Researcher: The target is a DUF4197 domain-containing protein from Bacteroidota.

Target sequence: MKKILILSALILGLNFVSHAQSLLSKVGTAAAASTGFDAASLASGIIGKLTPALSLTPAQKPTVTTIVKDFLVQKATIMATQKTDPAAYQSKFGKLFSGLKSKLGTALTVAQLAKFTSLKPATPSASNVLSQLFY

Starting minibinder sequence: QHLLDEAEDELDELEEFITDLIPNLINIIKENPNSEAVDQFLDIIREAIEILIKVKAAKKIVKKLKKSQ

Computed backbone of the complex, before any changes:
């Protein structure tokens, strides 16, 4: 009885997490094809800058990469709003960014998270790939 | 009891994710109606709606189980 209830809860949890990851993967592929916004490639470039800046350990890198990629996939779904309704974009981006910081907080030390916050460019910059996380 | 609370929290997070996602995908299609990716986005929306229906049903079941304790 208890073992069956525990297995049912685990199966439900795994199924829904798998659905969320499947949706994100499909969105990332479609966005890359339609707009050229390649979340996986951008995440790789961003991790190249974050690793030395935060002194990421090899154990942290896969998790941080996934967190950053998932954020970028979600950002891809709202990017068109930036031109058509900048106020709505700012609201939607703020929600995504809060989620990014929360998830990074579970993967990073307090010192690393504080350092991450300090990496925000003063203004958006096409030449600084970290701008994709903050703008 | 603890497992039911965790299941409900996870279902709430997934519901919020999907509920935010669908309008954003619809907006992408509206802004890019001639894109070759429109069919891909429509398929994603269909899948997301199907998952949302299941999530809402699962939340009802979890709420009933919590009441019976």
């Amino acid at each position: 009885m208890k073992k069956i209830l525990i297995l049912s809860a685990l199966i439900l949890g795994l199924n829904f997490v798998s659905h969320a990851q499947s949706l994100l993967s499909k969105v990332g592929t479609a966005a890359a094809a339609s707009t050229g916004f390649d979340a996986a490639s951008l995440a790789s470039g961003i991790i190249g800058k974050l690793t030395p800046a935060l002194s990421l350990t090899p154990a942290q890198k896969p998790t941080v990469t996934t967190i950053v990629k998932d954020f970028l996939v979600q950002k891809a779904t709202i990017m068109a709003t930036q031109k058509t309704d900048p106020a709505a974009y700012q609201s939607k981006f703020g929600k995504l960014f809060s989620g990014l910081k929360s998830k990074l907080g579970t993967a990073l030390t307090v010192a690393q998270l504080a350092k991450f916050t300090s990496l925000k460019p003063a203004t958006p910059s096409a030449s600084n790939v970290l701008s994709q996380l903050f703008y | 009891q603890h497992l039911l609370d965790e299941a409900e929290d996870e279902l709430d997070e997934l519901e919020e994710f999907i509920t935010d996602l669908i309008p954003n995908l619809i907006n992408i299609i509206k802004e890019n109606p001639n894109s070759e990716a429109v069919d891909q986005f429509l398929d994603i929306i269909r899948e997301a709606i199907e998952i949302l229906i299941k999530v809402k049903a699962a939340k009802k079941i979890v709420k009933k189980l919590k009441k019976s304790q």

Modeller: All structures and binding changes here are computational predictions, not experimental observations.

Researcher: Rate the binder edit L14S as positive, negative or null for affinity.

Modeller: Negative, the predictions say. Leu14, in the binder's first helix, rests against target Phe16 and Ala20, whereas serine only grazes target Phe16 and Val17. A small polar side chain probably covers this greasy patch poorly. The starting sequence remains the working design.

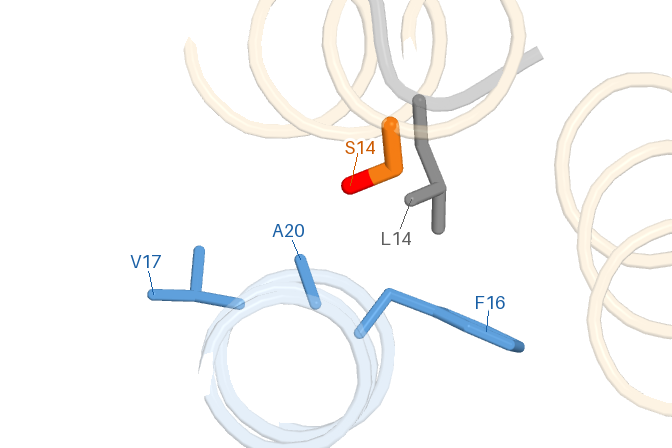
Binder edit L14S, with the old side chain in gray, the new one in orange, and target Phe16, Val17 and Ala20 in blue. In every panel, a dashed line is a polar contact in that particular model; the text goes by what most predictions agree on, which may be fewer bonds.

Researcher: Gain, loss or no change from L11I with I44L?

Modeller: A predicted loss, so neither stays. Binder Leu11 sits against target Phe16, which isoleucine hardly reaches. In the second helix, Leu44 keeps isoleucine's contacts with target Lys26 and Val27, but other binder residues lose packing against target Leu23 and Val27. Both edits preserve size and hydrophobicity, so side-chain shape seems to matter.

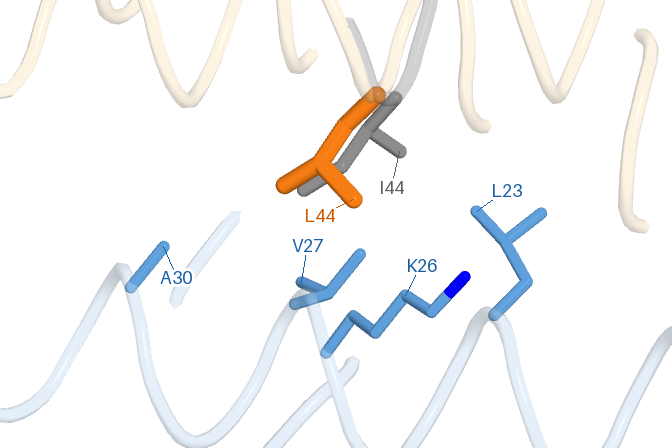
Binder edit I44L beside target Leu23, Lys26, Val27 and Ala30.

Researcher: Explain how L3P changes binding.

Modeller: It boosts predicted binding and enters the working design. Leu3, at the start of the binder's first helix, lies against target Ile6, while proline has no stable contact in this mutant. Farther along, binder Glu16 gains packing against target Lys95. Helices often tolerate proline in their first turn, but the contacts don't clearly explain the gain.

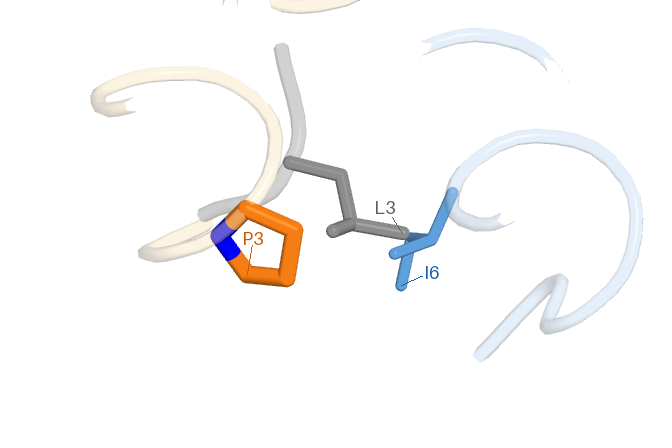
Binder edit L3P beside target Ile6.

Researcher: Do E13R and E16R render the binder less effective?

Modeller: Yes, less effective as modelled, so both glutamates stay. Binder Glu13 only brushes target Lys103, and its replacement leans on target Phe16. Binder Glu16 makes a salt bridge with target Lys95, whereas Arg16 finds no lasting partner. Packing against target Gln74 and Ile78 also goes. Positive charges probably suit these lysines poorly.

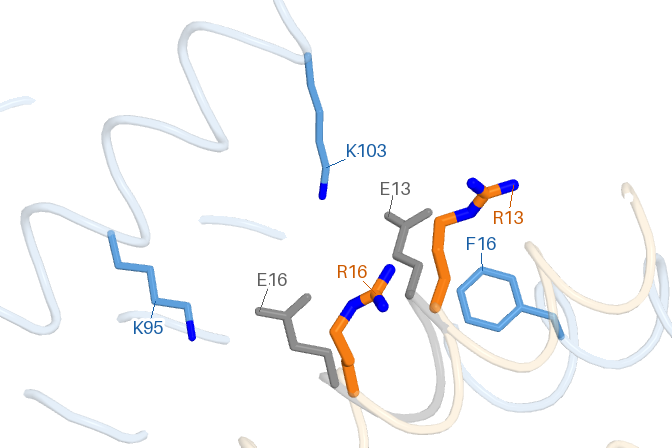
Binder edits E13R and E16R with target Phe16, Lys95 and Lys103.

Researcher: How does the mutant with A7S and N24I stack up against the working design?

Modeller: Far behind on predicted binding, and it is dropped. Binder Ala7 has no regular contact, but Asn24 nestles against target Thr77 and Ile78 and hydrogen-bonds to target Lys92. Isoleucine's side chain cannot make that bond, which may contribute. However, the mutant cannot be placed reliably on the target, so its contacts are unknown.

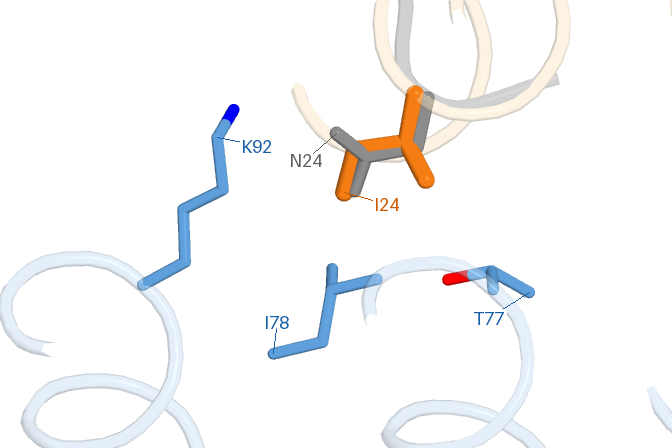
Binder edit N24I with target Thr77, Ile78 and Lys92.

Researcher: Is E10I with I51F positive, negative or null for affinity?

Modeller: Positive, by prediction, and both carry forward. Binder Ile51, in the second helix, meets target His19 and Leu23; phenylalanine spans target Phe16, His19 and Ala20, plausibly fitting those aromatic neighbours better. Binder Glu47 gains a hydrogen bond to target His19, while binder Ala48 leaves target Leu23. Binder position 10 skims target Gly13 before and after, adding a light touch on Val17. Neither edit is isolated.

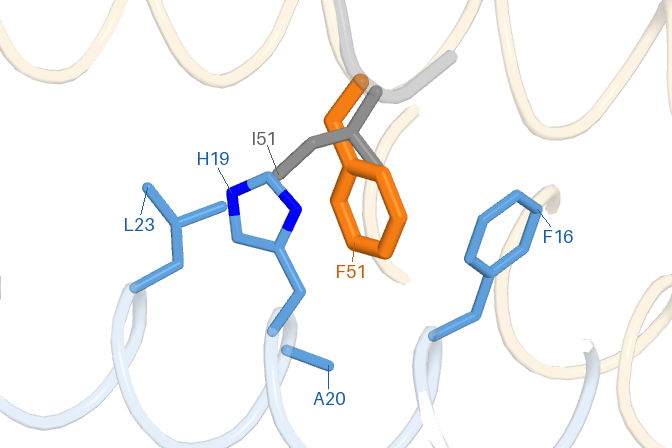
Binder edit I51F among target Phe16, His19, Ala20 and Leu23.

Researcher: Gain, loss or no change from F41Y plus S68Y?

Modeller: A computed gain, so both join the working design. Binder Tyr41 keeps phenylalanine's packing against target Ala30 and adds hydrogen bonds to target Ser34 and the backbone of Ala31. Binder Glu47 also settles against target Lys26. Position 68, near the binder's end, has no persistent contact with either side chain here. Tyr41's hydroxyl is the likelier explanation, though the edits come together.

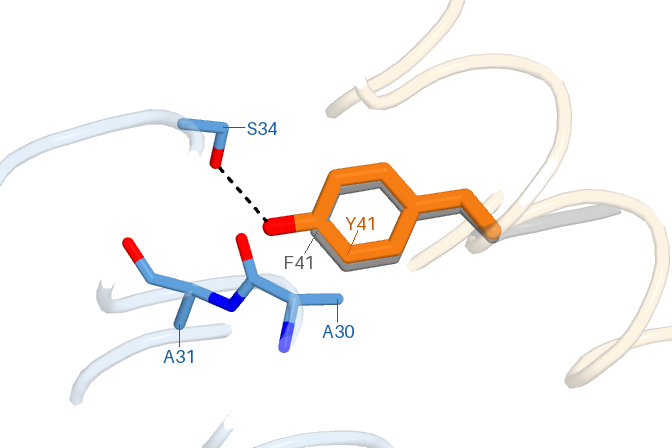
Binder edit F41Y beside target Ala30, Ala31 and Ser34.

Researcher: Briefly, how do E13Q and Y41R change binding?

Modeller: They erode predicted binding severely and are discarded. Binder Glu13 now forms a salt bridge with target Lys103, which neutral glutamine gives up. Binder Arg41 loses tyrosine's hydrogen bonds and only grazes target Ala30 and Ser34, and neighbouring packing against target Val27 and Ala30 thins. Binder Asn24 gains a hydrogen bond to target Thr77, apparently too little compensation.

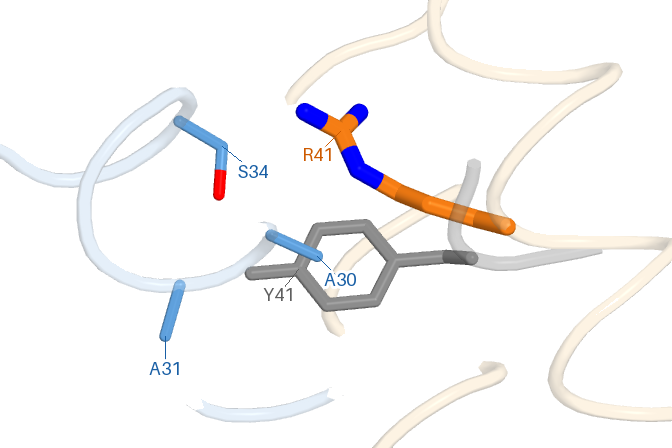
Binder edit Y41R beside target Ala30, Ala31 and Ser34.

Researcher: Does L14K with F51W make the binder less effective?

Modeller: Yes, far less effective in the predictions, so neither is kept. Binder Leu14 contacts target Phe16, and lysine reaches Val17 and Ala20 as well, but brings a charge to a nonpolar patch. Binder Trp51 retains target Phe16 and His19 but loses Ala20, and binder Leu21 leaves target Leu23. Despite some new packing elsewhere, burying a charge or fitting a larger ring may be costly.

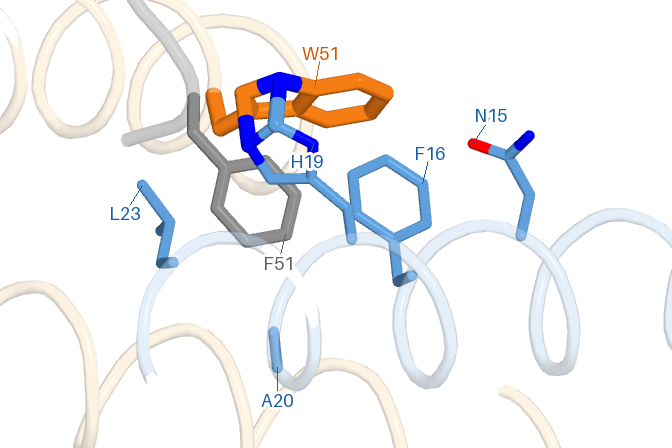
Binder edit F51W among target Asn15, Phe16, His19, Ala20 and Leu23.

Researcher: How does L11F with I28V compare with the working design?

Modeller: Ahead on modelled binding, so this mutant takes over. Binder Leu11 reaches only target Phe16, while phenylalanine also covers Leu12 and Gly13; glycine's lack of a side chain probably leaves room for the ring. Binder Val28 keeps isoleucine's contact with target Thr77. Binder Leu4, Ala7 and Ile10 gain packing, though Glu47 and Ala58 lose some. The credit belongs to the pair.

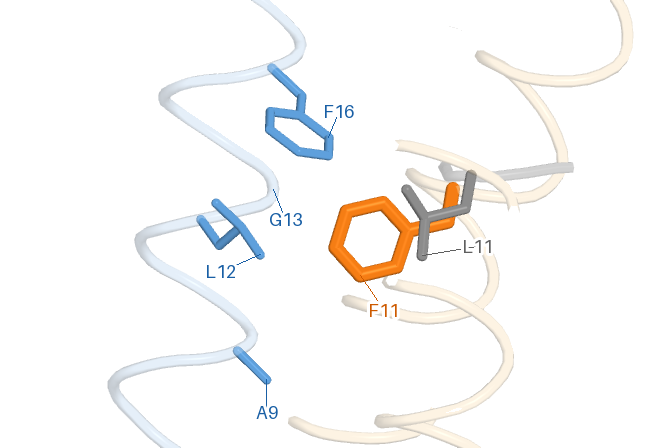
Binder edit L11F beside target Ala9, Leu12, Gly13 and Phe16.

Researcher: Rate A7L as positive, negative or null for affinity.

Modeller: Null is the expectation, so alanine stays. Either side chain at binder position 7 rests on target Ala9. Binder Ala58 regains target Phe16, while binder Leu4, Ile10 and Phe17 each lose packing. The extra bulk seems to redistribute contacts without improving the fit.

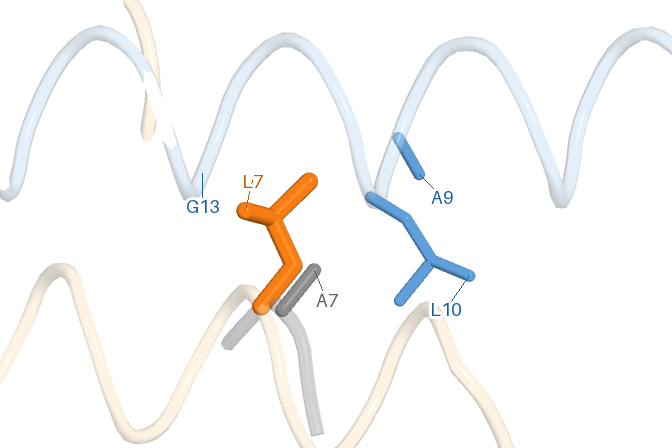
Binder edit A7L beside target Ala9, Leu10 and Gly13.

Researcher: Gain, loss or no change from E16D and K64E?

Modeller: Essentially no predicted change, and neither is adopted. Binder Asp16 loses glutamate's packing against target Lys95 but keeps the salt bridge, suggesting that charge matters more than length here. Binder position 64 has no firm target contact with either charge, and binder Leu65 slips off target Leu5.

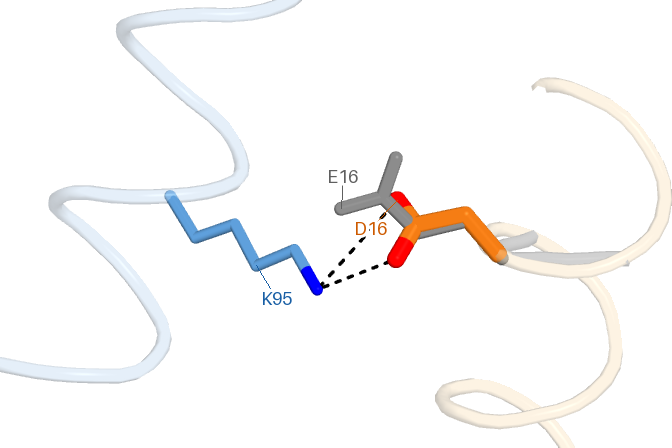
Binder edit E16D beside target Lys95.

Researcher: What do Q40R and K54E do to binding?

Modeller: They leave computed binding about as it is, so the working design stands. In the binder's second helix, position 40 still lies against target Ala30 and position 54 against target Phe16. These contacts probably use the side chains' carbon stems, which would explain the tolerance of different charges.

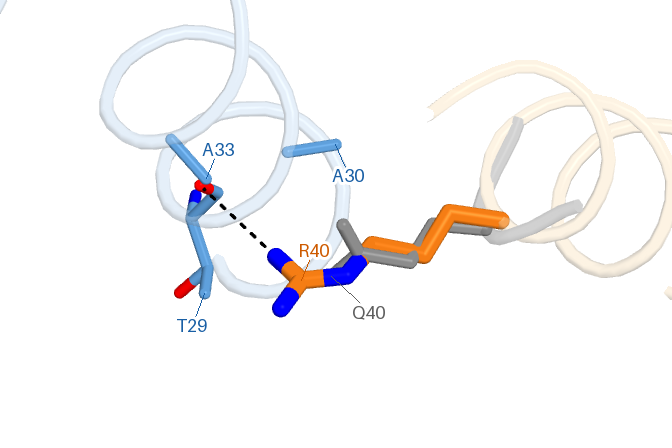
Binder edit Q40R beside target Thr29, Ala30 and Ala33.

Researcher: Do L4H and V28L render the binder less effective?

Modeller: Yes, predicted binding weakens, and both are set aside. Binder Leu4 touches target Ile6, a hydrophobic contact that the more polar histidine fails to hold. Binder Leu28 meets target Thr77 as valine does. The loss at position 4 is a plausible cause, but binder Tyr41 and Ala58 gain contacts, so the picture is mixed.

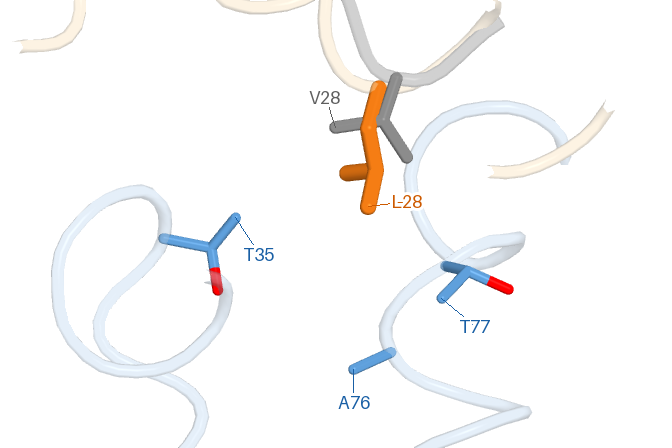
Binder edit V28L beside target Thr35, Ala76 and Thr77.

Researcher: How does the mutant with I49T and K56R stack up?

Modeller: Roughly level with the working design on expected binding, and it is not taken forward. Neither position in the binder's second helix engages the target steadily, before or after. The salt bridge from binder Glu13 to target Lys103 disappears, hinting that it is dispensable.

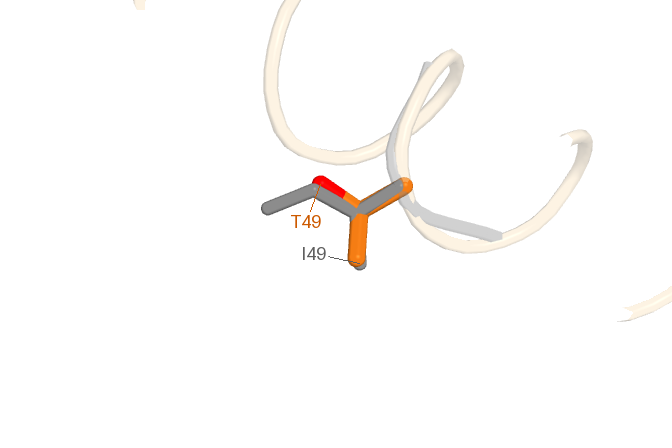
Binder edit I49T, with no target residue near enough to draw.

Researcher: Is F17M with L65A positive, negative or null for affinity?

Modeller: Null, as predicted, so the working design is unchanged. Binder Phe17 contacts target Ala20, Leu24 and Gln74, while methionine keeps only Leu24. Binder Ala65 still reaches target Leu5, as leucine does. Packing elsewhere is both gained and lost, and the contacts don't explain why these smaller side chains cost so little.

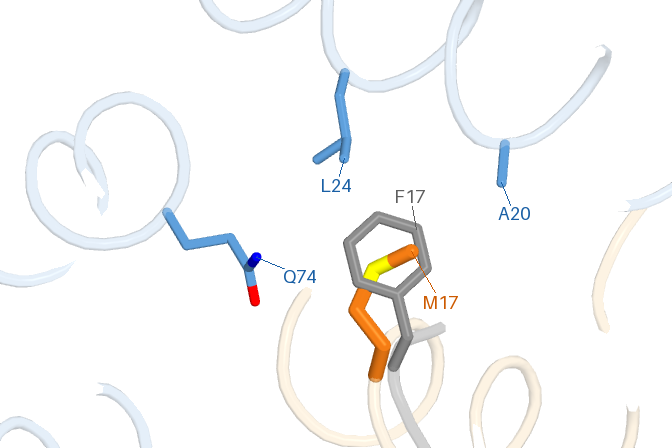
Binder edit F17M beside target Ala20, Leu24 and Gln74.

Researcher: Gain, loss or no change from F11K with F51V?

Modeller: A large predicted loss, so both phenylalanines stay. Binder Lys11 holds none of the ring's contacts with target Leu12, Gly13 and Phe16. Binder Val51 keeps target His19 but gives up Phe16 and Ala20. The binder shifts on the target, rearranging contacts early in its first helix, probably because both rings around target Phe16 are gone.

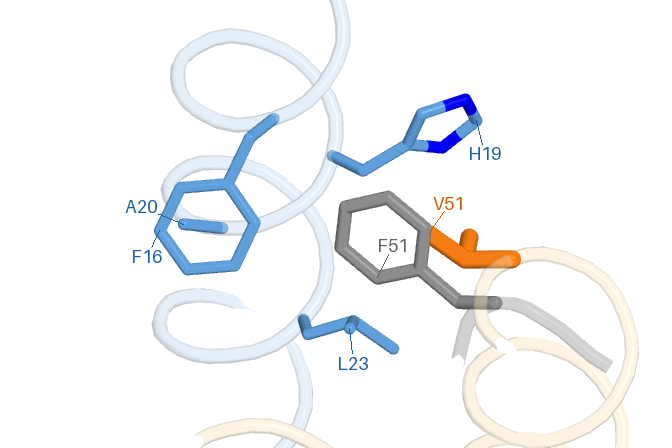
Binder edit F51V among target Phe16, His19, Ala20 and Leu23.

Researcher: Which design is best overall?

Modeller: The working design carrying L3P, E10I, L11F, I28V, F41Y, I51F and S68Y, which is predicted to bind far better than the start.

Final sequence: QHPLDEAEDIFDELEEFITDLIPNLINVIKENPNSEAVDQYLDIIREAIEFLIKVKAAKKIVKKLKKYQ

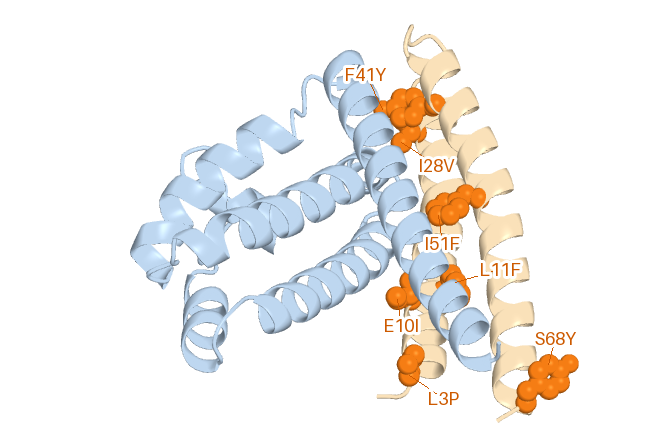
The final complex, with the target in pale blue, the binder in pale orange, and side chains that differ from the start as orange spheres.

Researcher: What does this target want from a binder?

Modeller: The predictions favor hydrophobic cover around target Phe16, from binder Phe11, Leu14 and Phe51, continuing with binder Leu21 and Ile44 against target Leu23 and Val27. They also favor specific polar partners: binder Tyr41 for target Ala31 and Ser34, binder Asn24 for target Lys92, and an acidic residue at binder position 16 for target Lys95. Proline is preferred to leucine at binder position 3, for unclear reasons, while positions 40, 49, 54, 56 and 64 tolerate the edits tried.

They disfavor serine or lysine in place of the binder's hydrophobic residues at 11 and 14, arginine facing target Lys95 and Lys103, and removal of the hydrogen-bonding side chains Asn24 and Tyr41 from the binder. Mutants with tryptophan or valine at binder position 51 also fare poorly. Most of these preferences come from paired edits, so each residue's share remains an inference.